Student: How does a nanobody grip a site where a helix and a neighbouring strand mix greasy side chains with charged ones? The target is a Fis family transcriptional regulator.

Target sequence: MRKSDKKVENLIIGVLTEVCEDTLKDYDGFLWVTHTVKFTSFPQSLKIICVFETDQYRANFFKGEGHQHVSTVIQKAFNKVGVSLKSASKQISYDIKY

Starting nanobody, numbered sequentially along the chain: QVQLVESGGGLVQTGGSLRLSCAASGRTSSILTMGWFRQAPGKEREFVSSIILGTGRTFYANSVKGRFTISRDNAKNTVYLQMNSLKAEDTAVYYCAAHDGIDVRGLLNEEDLYWGQGTQVTVSS

A model of the two together, with the target as the first chain:
Amino acid sequence: MRKSDKKVENLIIGVLTEVCEDTLKDYDGFLWVTHTVKFTSFPQSLKIICVFETDQYRANFFKGEGHQHVSTVIQKAFNKVGVSLKSASKQISYDIKY
Amino acid sequence: QVQLVESGGGLVQTGGSLRLSCAASGRTSSILTMGWFRQAPGKEREFVSSIILGTGRTFYANSVKGRFTISRDNAKNTVYLQMNSLKAEDTAVYYCAAHDGIDVRGLLNEEDLYWGQGTQVTVSS
């Protein structure tokens, strides 16, 4: 991993940690976040995966318009550190543990 | 496969200090959160502390806040638990745990964790 890639990786983790503390942890059934990235095509390659305990919690999250809220929060959080996501809503997915 | 090896447990007097270590080996590149749990005789295992490895952000159970400090050395794939002002109620087996996700709730989801074998901490007066 190049030094510049490590900087990007730590920046991503920092943003996602803040989003978890400020927003995601307050949704019922939310557990943790992971990501994948190809550094050569960051930020477009960034995929953010939010993990919920059960399908019912994930369904309730969407019913309450959680995806739109979380997408806005993530977009704003990355903007604060100089990263412009073209479509944050297309870069976030939601999984169930298991 | 991830292996976690704890060390640093022992017998200490009330008011004393111990430093626990947990060294991770194997496929450690995916590990994003590490932490400590403890289990006293006859009690459920409980969360003690965790750290987000990439940022150093830490979390603590209320019962240990101000007395325990978690830290990391990413070059050694190791986390530490500095335990100060120890009390009899801190007597337990302390377990290191590791997780592939960013977990900020202070609760690692136990079934998705990698676990160490535990190290005994005994606090006597």
């Amino acid at each position: 991993m190049r030094k510049s890639d490590k900087k990007v990786e730590n920046l991503i983790i920092g943003v996602l940690t803040e989003v978890c503390e400020d927003t995601l942890k307050d949704y019922d059934g939310f557990l943790w976040v992971t990501h994948t990235v190809k550094f050569t095509s960051f930020p477009q390659s960034l995929k953010i995966i939010c993990v919920f305990e059960t399908d019912q919690y994930r369904a309730n999250f969407f019913k309450g318009e959680g995806h739109q809220h979380v997408s806005t929060v993530i977009q704003k959080a990355f903007n604060k550190v100089g990263v412009s996501l073209k479509s944050a809503s297309k870069q976030i997915s939601y999984d169930i543990k298991y | 496969q991830v292996q976690l090896v704890e060390s640093g447990g022992g017998l200490v007097q009330t008011g004393g200090s111990l430093r626990l270590s947990c060294a991770a080996s194997g496929r450690t590149s995916s590990i994003l959160t590490m932490g400590w749990f403890r289990q006293a005789p006859g009690k459920e295992r409980e969360f003690v502390s965790s750290i987000i490895l990439g940022t150093g952000r830490t979390f603590y159970a209320n019962s240990v806040k101000g007395r325990f400090t978690i830290s990391r050395d990413n070059a050694k794939n190791t986390v530490y638990l500095q335990m100060n002002s120890l009390k009899a109620e801190d007597t337990a087996v302390y377990y290191c745990a590791a997780h592939d996700g960013i977990d900020v709730r202070g609760l690692l989801n136990e079934e998705d964790l990698y676990w160490g074998q535990g190290t005994q901490v005994t606090v006597s007066s």

Tutor: The structures and outcomes here are model predictions, so experiments might show something different. Each candidate edits the reference, the best binder so far, and is compared with it.

Student: Does R57→Y/D103→G reduce affinity?

Tutor: Yes, predicted affinity falls sharply. In the reference, CDR2's R57 forms a salt bridge with target E21, while CDR3's D103 only grazes target L31 and W32. Tyrosine cannot keep that charge pairing, but the candidate has no reliable pose, and either edit could contribute.

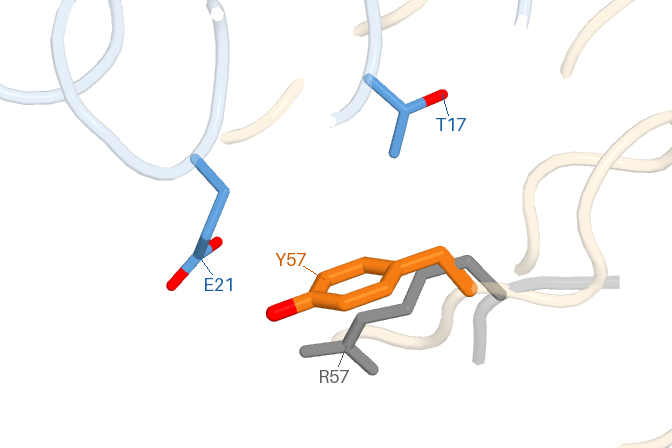
R57→Y near target T17 and E21, with the old side chain gray, the new one orange and target residues blue. Each close-up shows one of several predicted models, with close polar atoms joined by dashes; the text counts only contacts that most of the models share.

Student: Is I102→K/D112→E better, worse or a tie?

Tutor: Far worse, as modelled, with no dependable pose. Binder I102 nestles against target I13, L16 and T17 and makes a backbone hydrogen bond with target V33; binder D112 leans on target W32. Burying lysine's charge in that mostly nonpolar patch is a plausible cost, though the edits aren't separated.

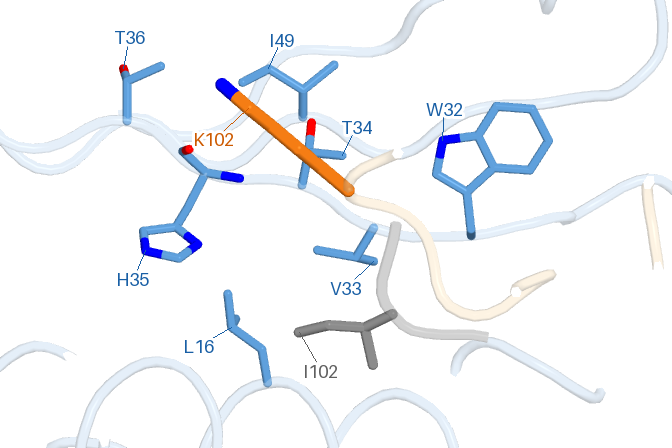
I102→K laid onto the reference pose, near target L16, W32 and V33.

Student: Is N109→G bad news for binding?

Tutor: Yes, predicted binding suffers. N109, in CDR3, rests against target W32 and hydrogen-bonds to target K97. Glycine has no side chain for either job and only brushes that lysine.

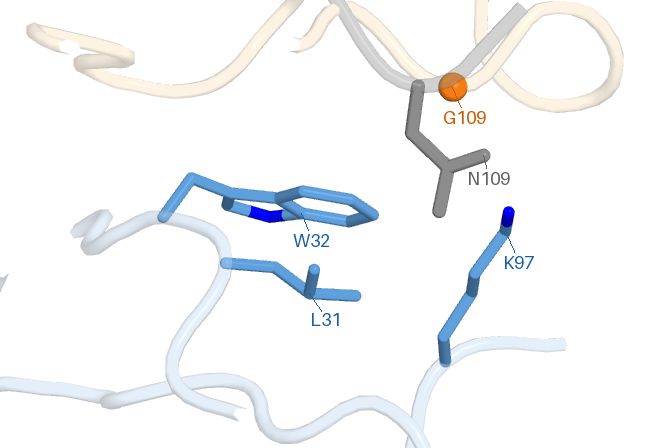
N109→G beside target L31, W32 and K97.

Student: Is E111→L enhancing, neutral or detrimental?

Tutor: Strongly detrimental in the prediction. CDR3's E111 lies against target K97 and forms a salt bridge with it. Leucine cannot pair with that charge, which may explain why no clear binding mode emerges.

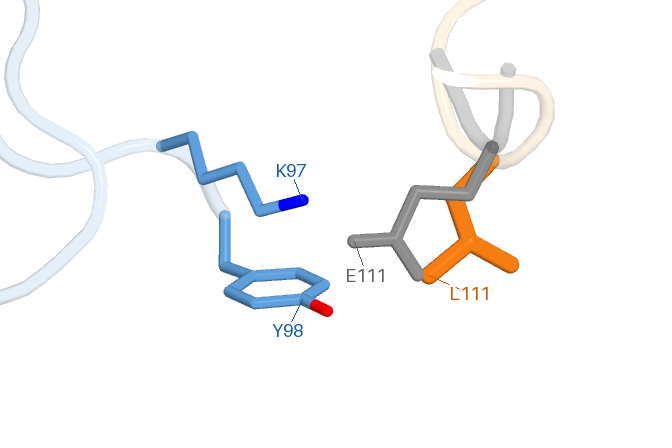
E111→L overlaid on the reference pose, with target K97 and Y98.

Student: Does I52→F/F59→M weaken binding?

Tutor: Yes, computed binding drops steeply. In CDR2, I52 skims target I13 and T17, and F59 presses on target E21. One edit adds an aromatic ring and the other removes one, but without a trustworthy pose the cause stays open.

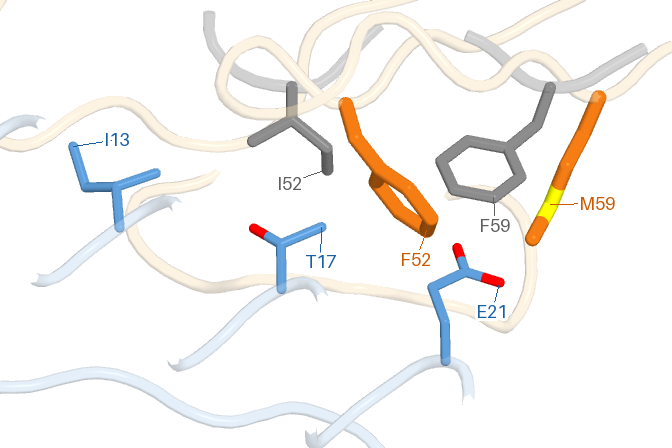
I52→F/F59→M with target I13, T17 and E21.

Student: How would you tag D112→M: better, worse or tie?

Tutor: Worse, by prediction. The CDR3 aspartate touches target W32, whereas methionine finds no lasting partner. Binder E111 moves against that tryptophan, and binder R57 loses its packing on target E21. A greasier side chain doesn't automatically engage a nearby ring.

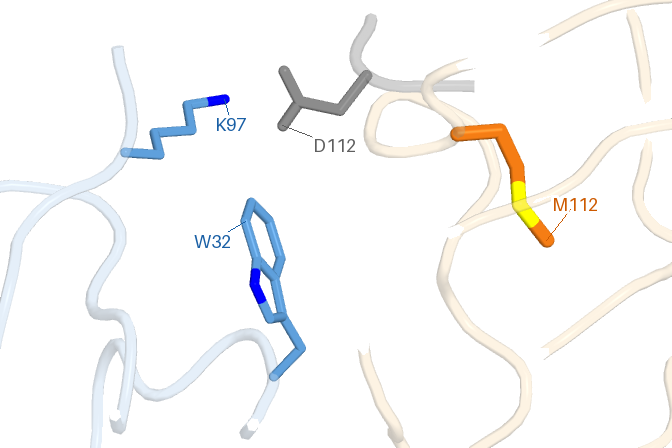
D112→M near target W32 and K97.

Student: Does I52→T spell trouble?

Tutor: Yes, expected binding is far poorer, and the pose is uncertain. Light contact with target I13 and T17 hardly explains so large a loss. Perhaps the isoleucine supports CDR2's shape in a way that the smaller, polar threonine cannot.

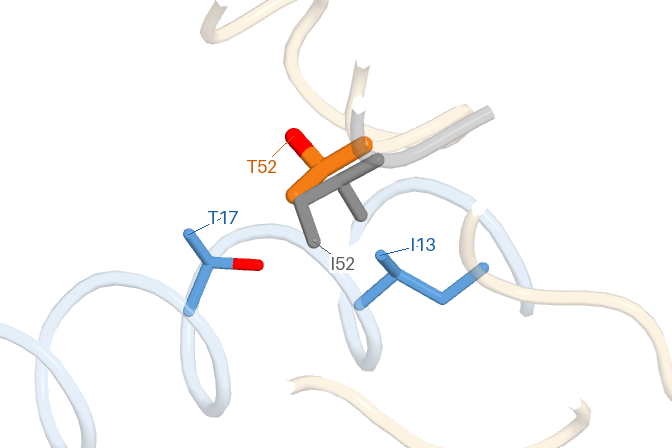
I52→T beside target I13 and T17.

Student: How would you classify H99→Y?

Tutor: Very detrimental to predicted affinity. H99, in CDR3, sits against target W32. The larger tyrosine may not fit there, though that is an inference, since the candidate cannot be placed reliably.

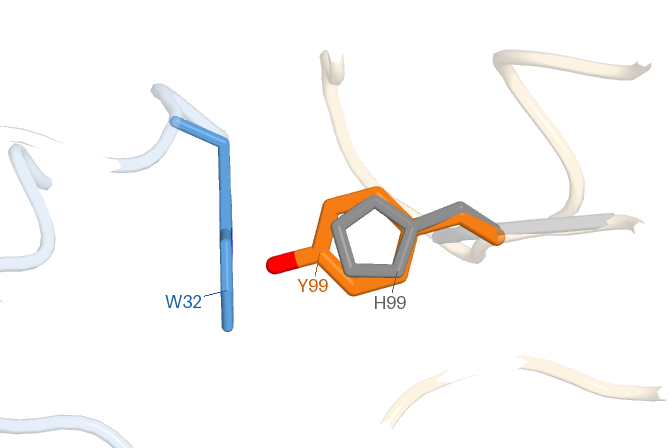
H99→Y laid onto the reference pose beside target W32.

Student: Does L32→V/G101→D lower affinity?

Tutor: Yes, greatly, in the model, and the pose is unresolved. CDR1's L32 contacts target I13, and CDR3's G101 lies lightly along target W32, V33 and T34. Valine shortens the reach, while aspartate may crowd the strand; either could matter.

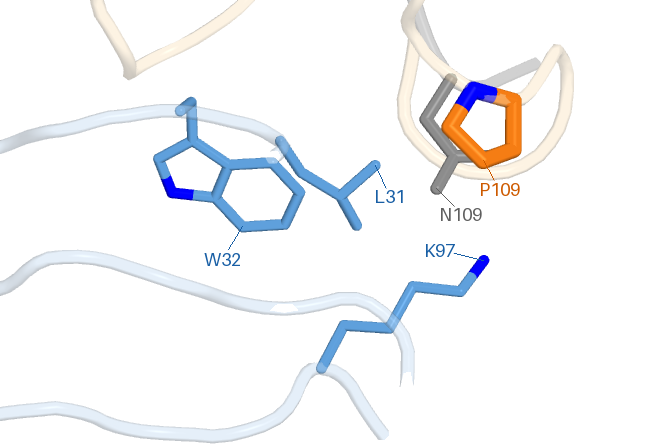
L32→V/G101→D overlaid on the reference pose, near target I13, W32, V33 and T34.

Student: Better, worse or tie for R105→G/N109→P?

Tutor: Worse, as computed. CDR3's R105 hydrogen-bonds to the backbone of target K25, and glycine holds nothing. Proline packs against target K97 but gives up the asparagine's hydrogen bond and its contact with target W32. Binder R57 also loses packing against target E21.

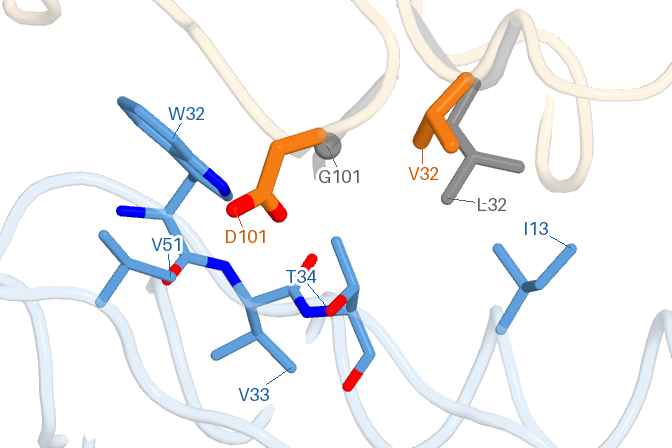
N109→P with target L31, W32 and K97.

Student: Is R57→Y alone bad news?

Tutor: Yes, modelled binding suffers. Tyrosine lies against target T17 and E21, but the salt bridge goes, as does binder R105's bond to target K25. Packing apparently cannot replace the charge. The loss is milder than with D103→G included, suggesting that glycine carries its own cost there.

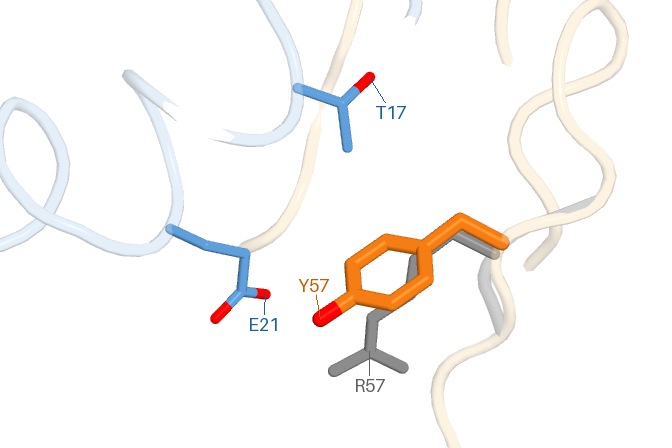
R57→Y beside target T17 and E21.

Student: Which is T55→I: enhancing, neutral or detrimental?

Tutor: Enhancing, by prediction, so it becomes the reference. The CDR2 threonine packs only against target I13, while isoleucine covers target I13, G14 and T17. Glycine leaves room on the helix surface, which a larger nonpolar group plausibly fills. The gain comes despite binder R105 losing its bond to target K25.

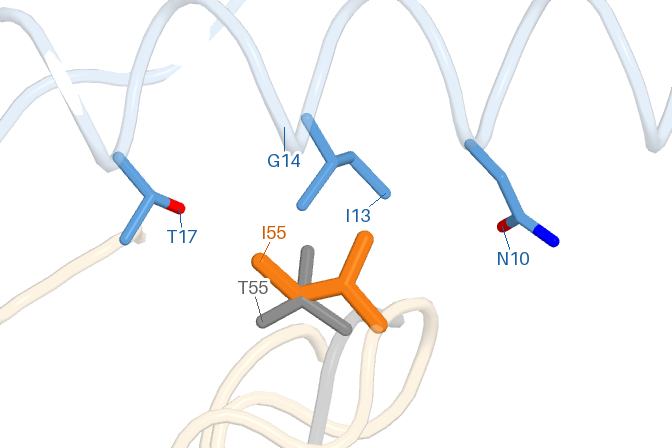
T55→I with target N10, I13, G14 and T17.

Student: Does I55→T/N109→T reduce affinity?

Tutor: Yes, the predicted drop is large. Returning to threonine gives up target G14 and T17. Binder N109 contacts target L31 and W32 and hydrogen-bonds to target K97, whereas its replacement merely grazes that lysine. Both loops lose contact.

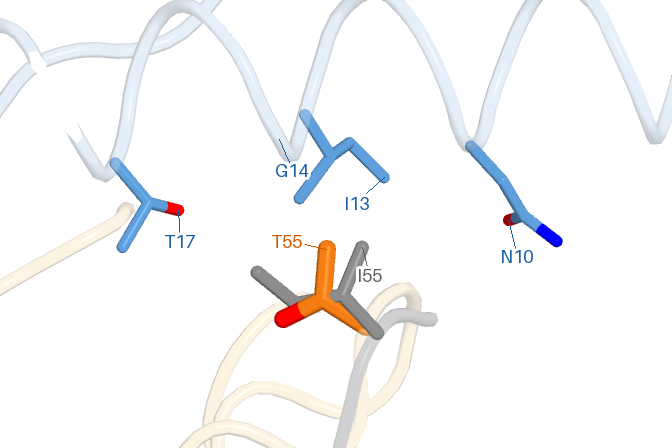
I55→T with target N10, I13, G14 and T17.

Student: What tag does R105→Y/N109→L get?

Tutor: Far worse, as modelled. In this reference, binder R105 touches target K25 and hydrogen-bonds to target F30's backbone, while binder N109 bonds to target K97. More hydrophobic replacements may disrupt these polar links, but there is no credible pose to confirm it.

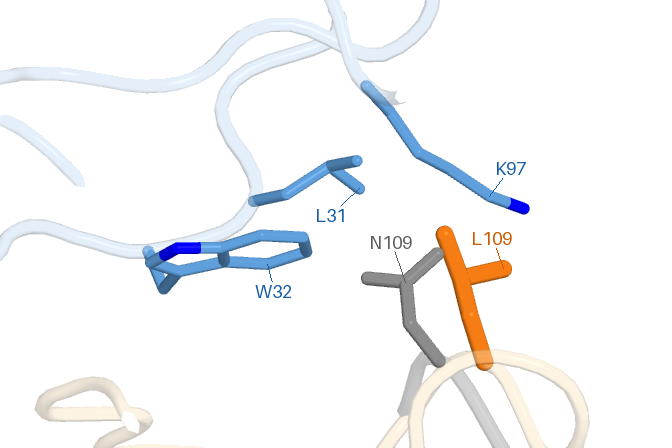
N109→L near target L31, W32 and K97.

Student: Is G54→A/D103→Q bad news?

Tutor: No, good news: predicted binding rises, and both edits join the reference. In CDR2, alanine trades glycine's backbone hydrogen bond to target N10 for packing on target I13. Glutamine settles against target W32, which aspartate only skims. Either could drive the gain, which survives binder N109 losing its packing on target W32 and its bond to target K97.

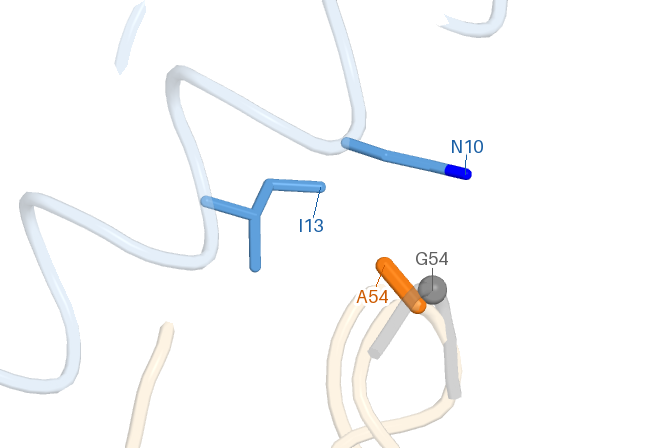
G54→A beside target N10 and I13.

Student: How does I55→S/R105→L classify?

Tutor: Strongly detrimental to computed affinity. Serine hydrogen-bonds to target T17 but forfeits the packing on target G14 and T17. Leucine loses arginine's bonds to the backbone of target K25 and F30. Binder V104 also leaves target C20 and E21, and new contacts from binder R57, I102 and Q103 apparently don't compensate.

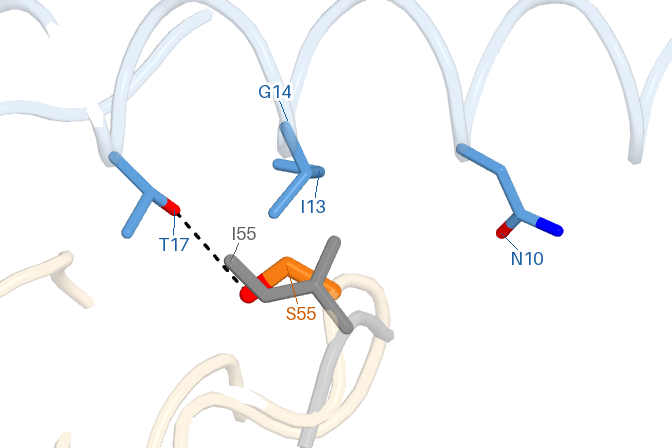
I55→S with target N10, I13, G14 and T17.

Student: Does L32→K cost affinity?

Tutor: No, predicted affinity stays about the same, and the reference stands. Binder L32 now only skims target E9 and I13. Lysine rests on that isoleucine, presumably through its hydrocarbon stem, without a clear benefit.

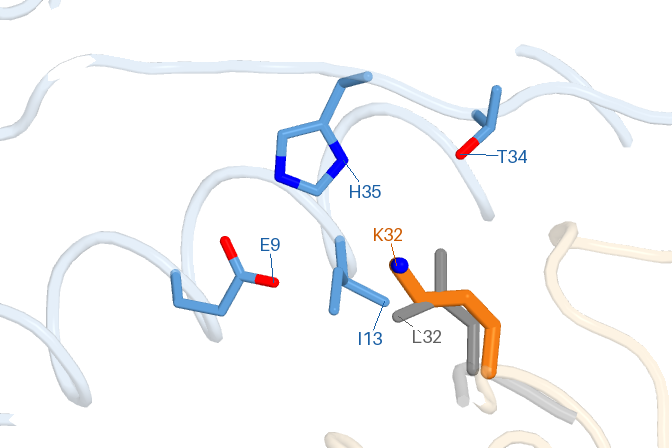
L32→K near target E9, I13, T34 and H35.

Student: Is L32→Q/D100→Y better, worse or level?

Tutor: Far worse in the prediction. Glutamine stays peripheral, like the leucine. CDR3's D100 scarcely reaches target T34, while tyrosine meets target W32. Despite other added contacts, binder R57 loses its salt bridge and binder V104 leaves target C20 and E21, suggesting an unfavorable shift along the helix.

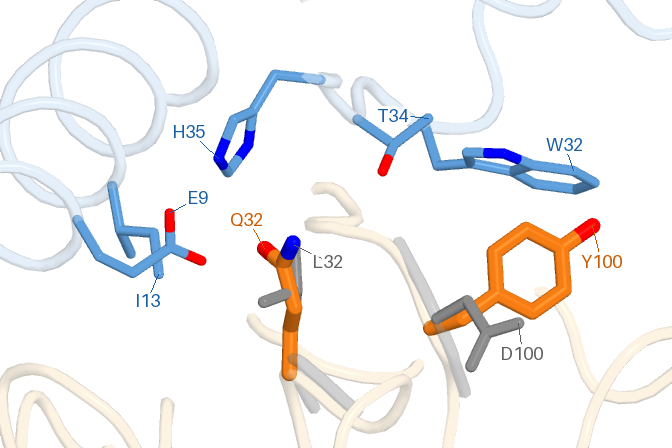
L32→Q/D100→Y with target E9, I13, W32, T34 and H35.

Student: Is L32→K/E111→D bad for binding?

Tutor: No, expected binding improves, making this the reference. Lysine again meets target I13. Since that edit alone ties, E111→D seems to make the difference, at least alongside it. Yet neither glutamate nor aspartate holds a steady target contact here, so the contacts don't explain the gain.

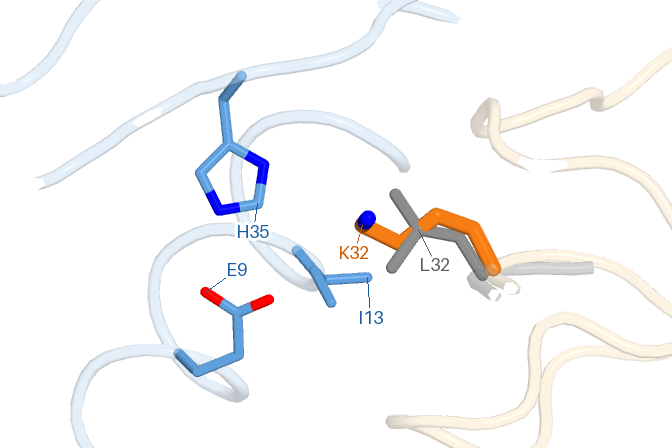
L32→K beside target E9, I13 and H35.

Student: Which design is best overall?

Tutor: The one carrying L32→K/G54→A/T55→I/D103→Q/E111→D. It is predicted to bind far better than the start, with a confidently modelled interface.

Its sequence: QVQLVESGGGLVQTGGSLRLSCAASGRTSSIKTMGWFRQAPGKEREFVSSIILAIGRTFYANSVKGRFTISRDNAKNTVYLQMNSLKAEDTAVYYCAAHDGIQVRGLLNEDDLYWGQGTQVTVSS

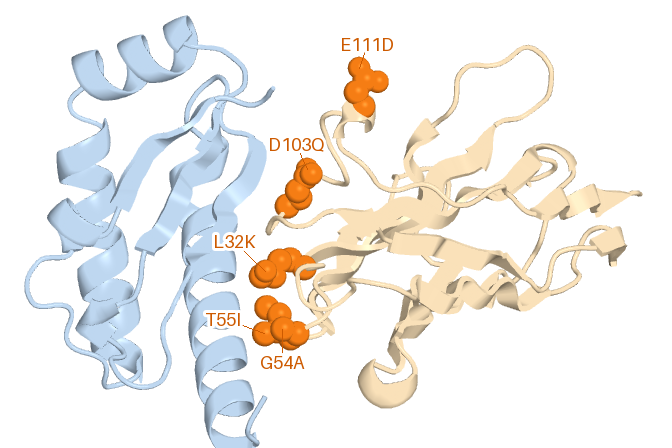
The final complex, with the target pale blue, the binder pale orange and side chains that differ from the start as orange spheres.

Student: So what does this target want from a binder?

Tutor: The predictions favor nonpolar cover along its helix: binder A54 and K32's stem on target I13, binder I55 over target G14 and T17, and binder V104 by target C20. Binder I102 joins that cover while pairing with the backbone of target V33. Target E21 suits a positive partner, binder R57, with F59 alongside. Target W32 is surrounded by the binder's moderately sized polar residues H99, Q103 and N109.

They also favor keeping binder I52, despite its light contact, and an acid at binder position 111. They disfavor tyrosine at binder 57 or 99, small polar residues at 55, glycine at 109 and methionine at 112. Charging position 102 or replacing R105 also looks risky, although that evidence comes only from paired edits.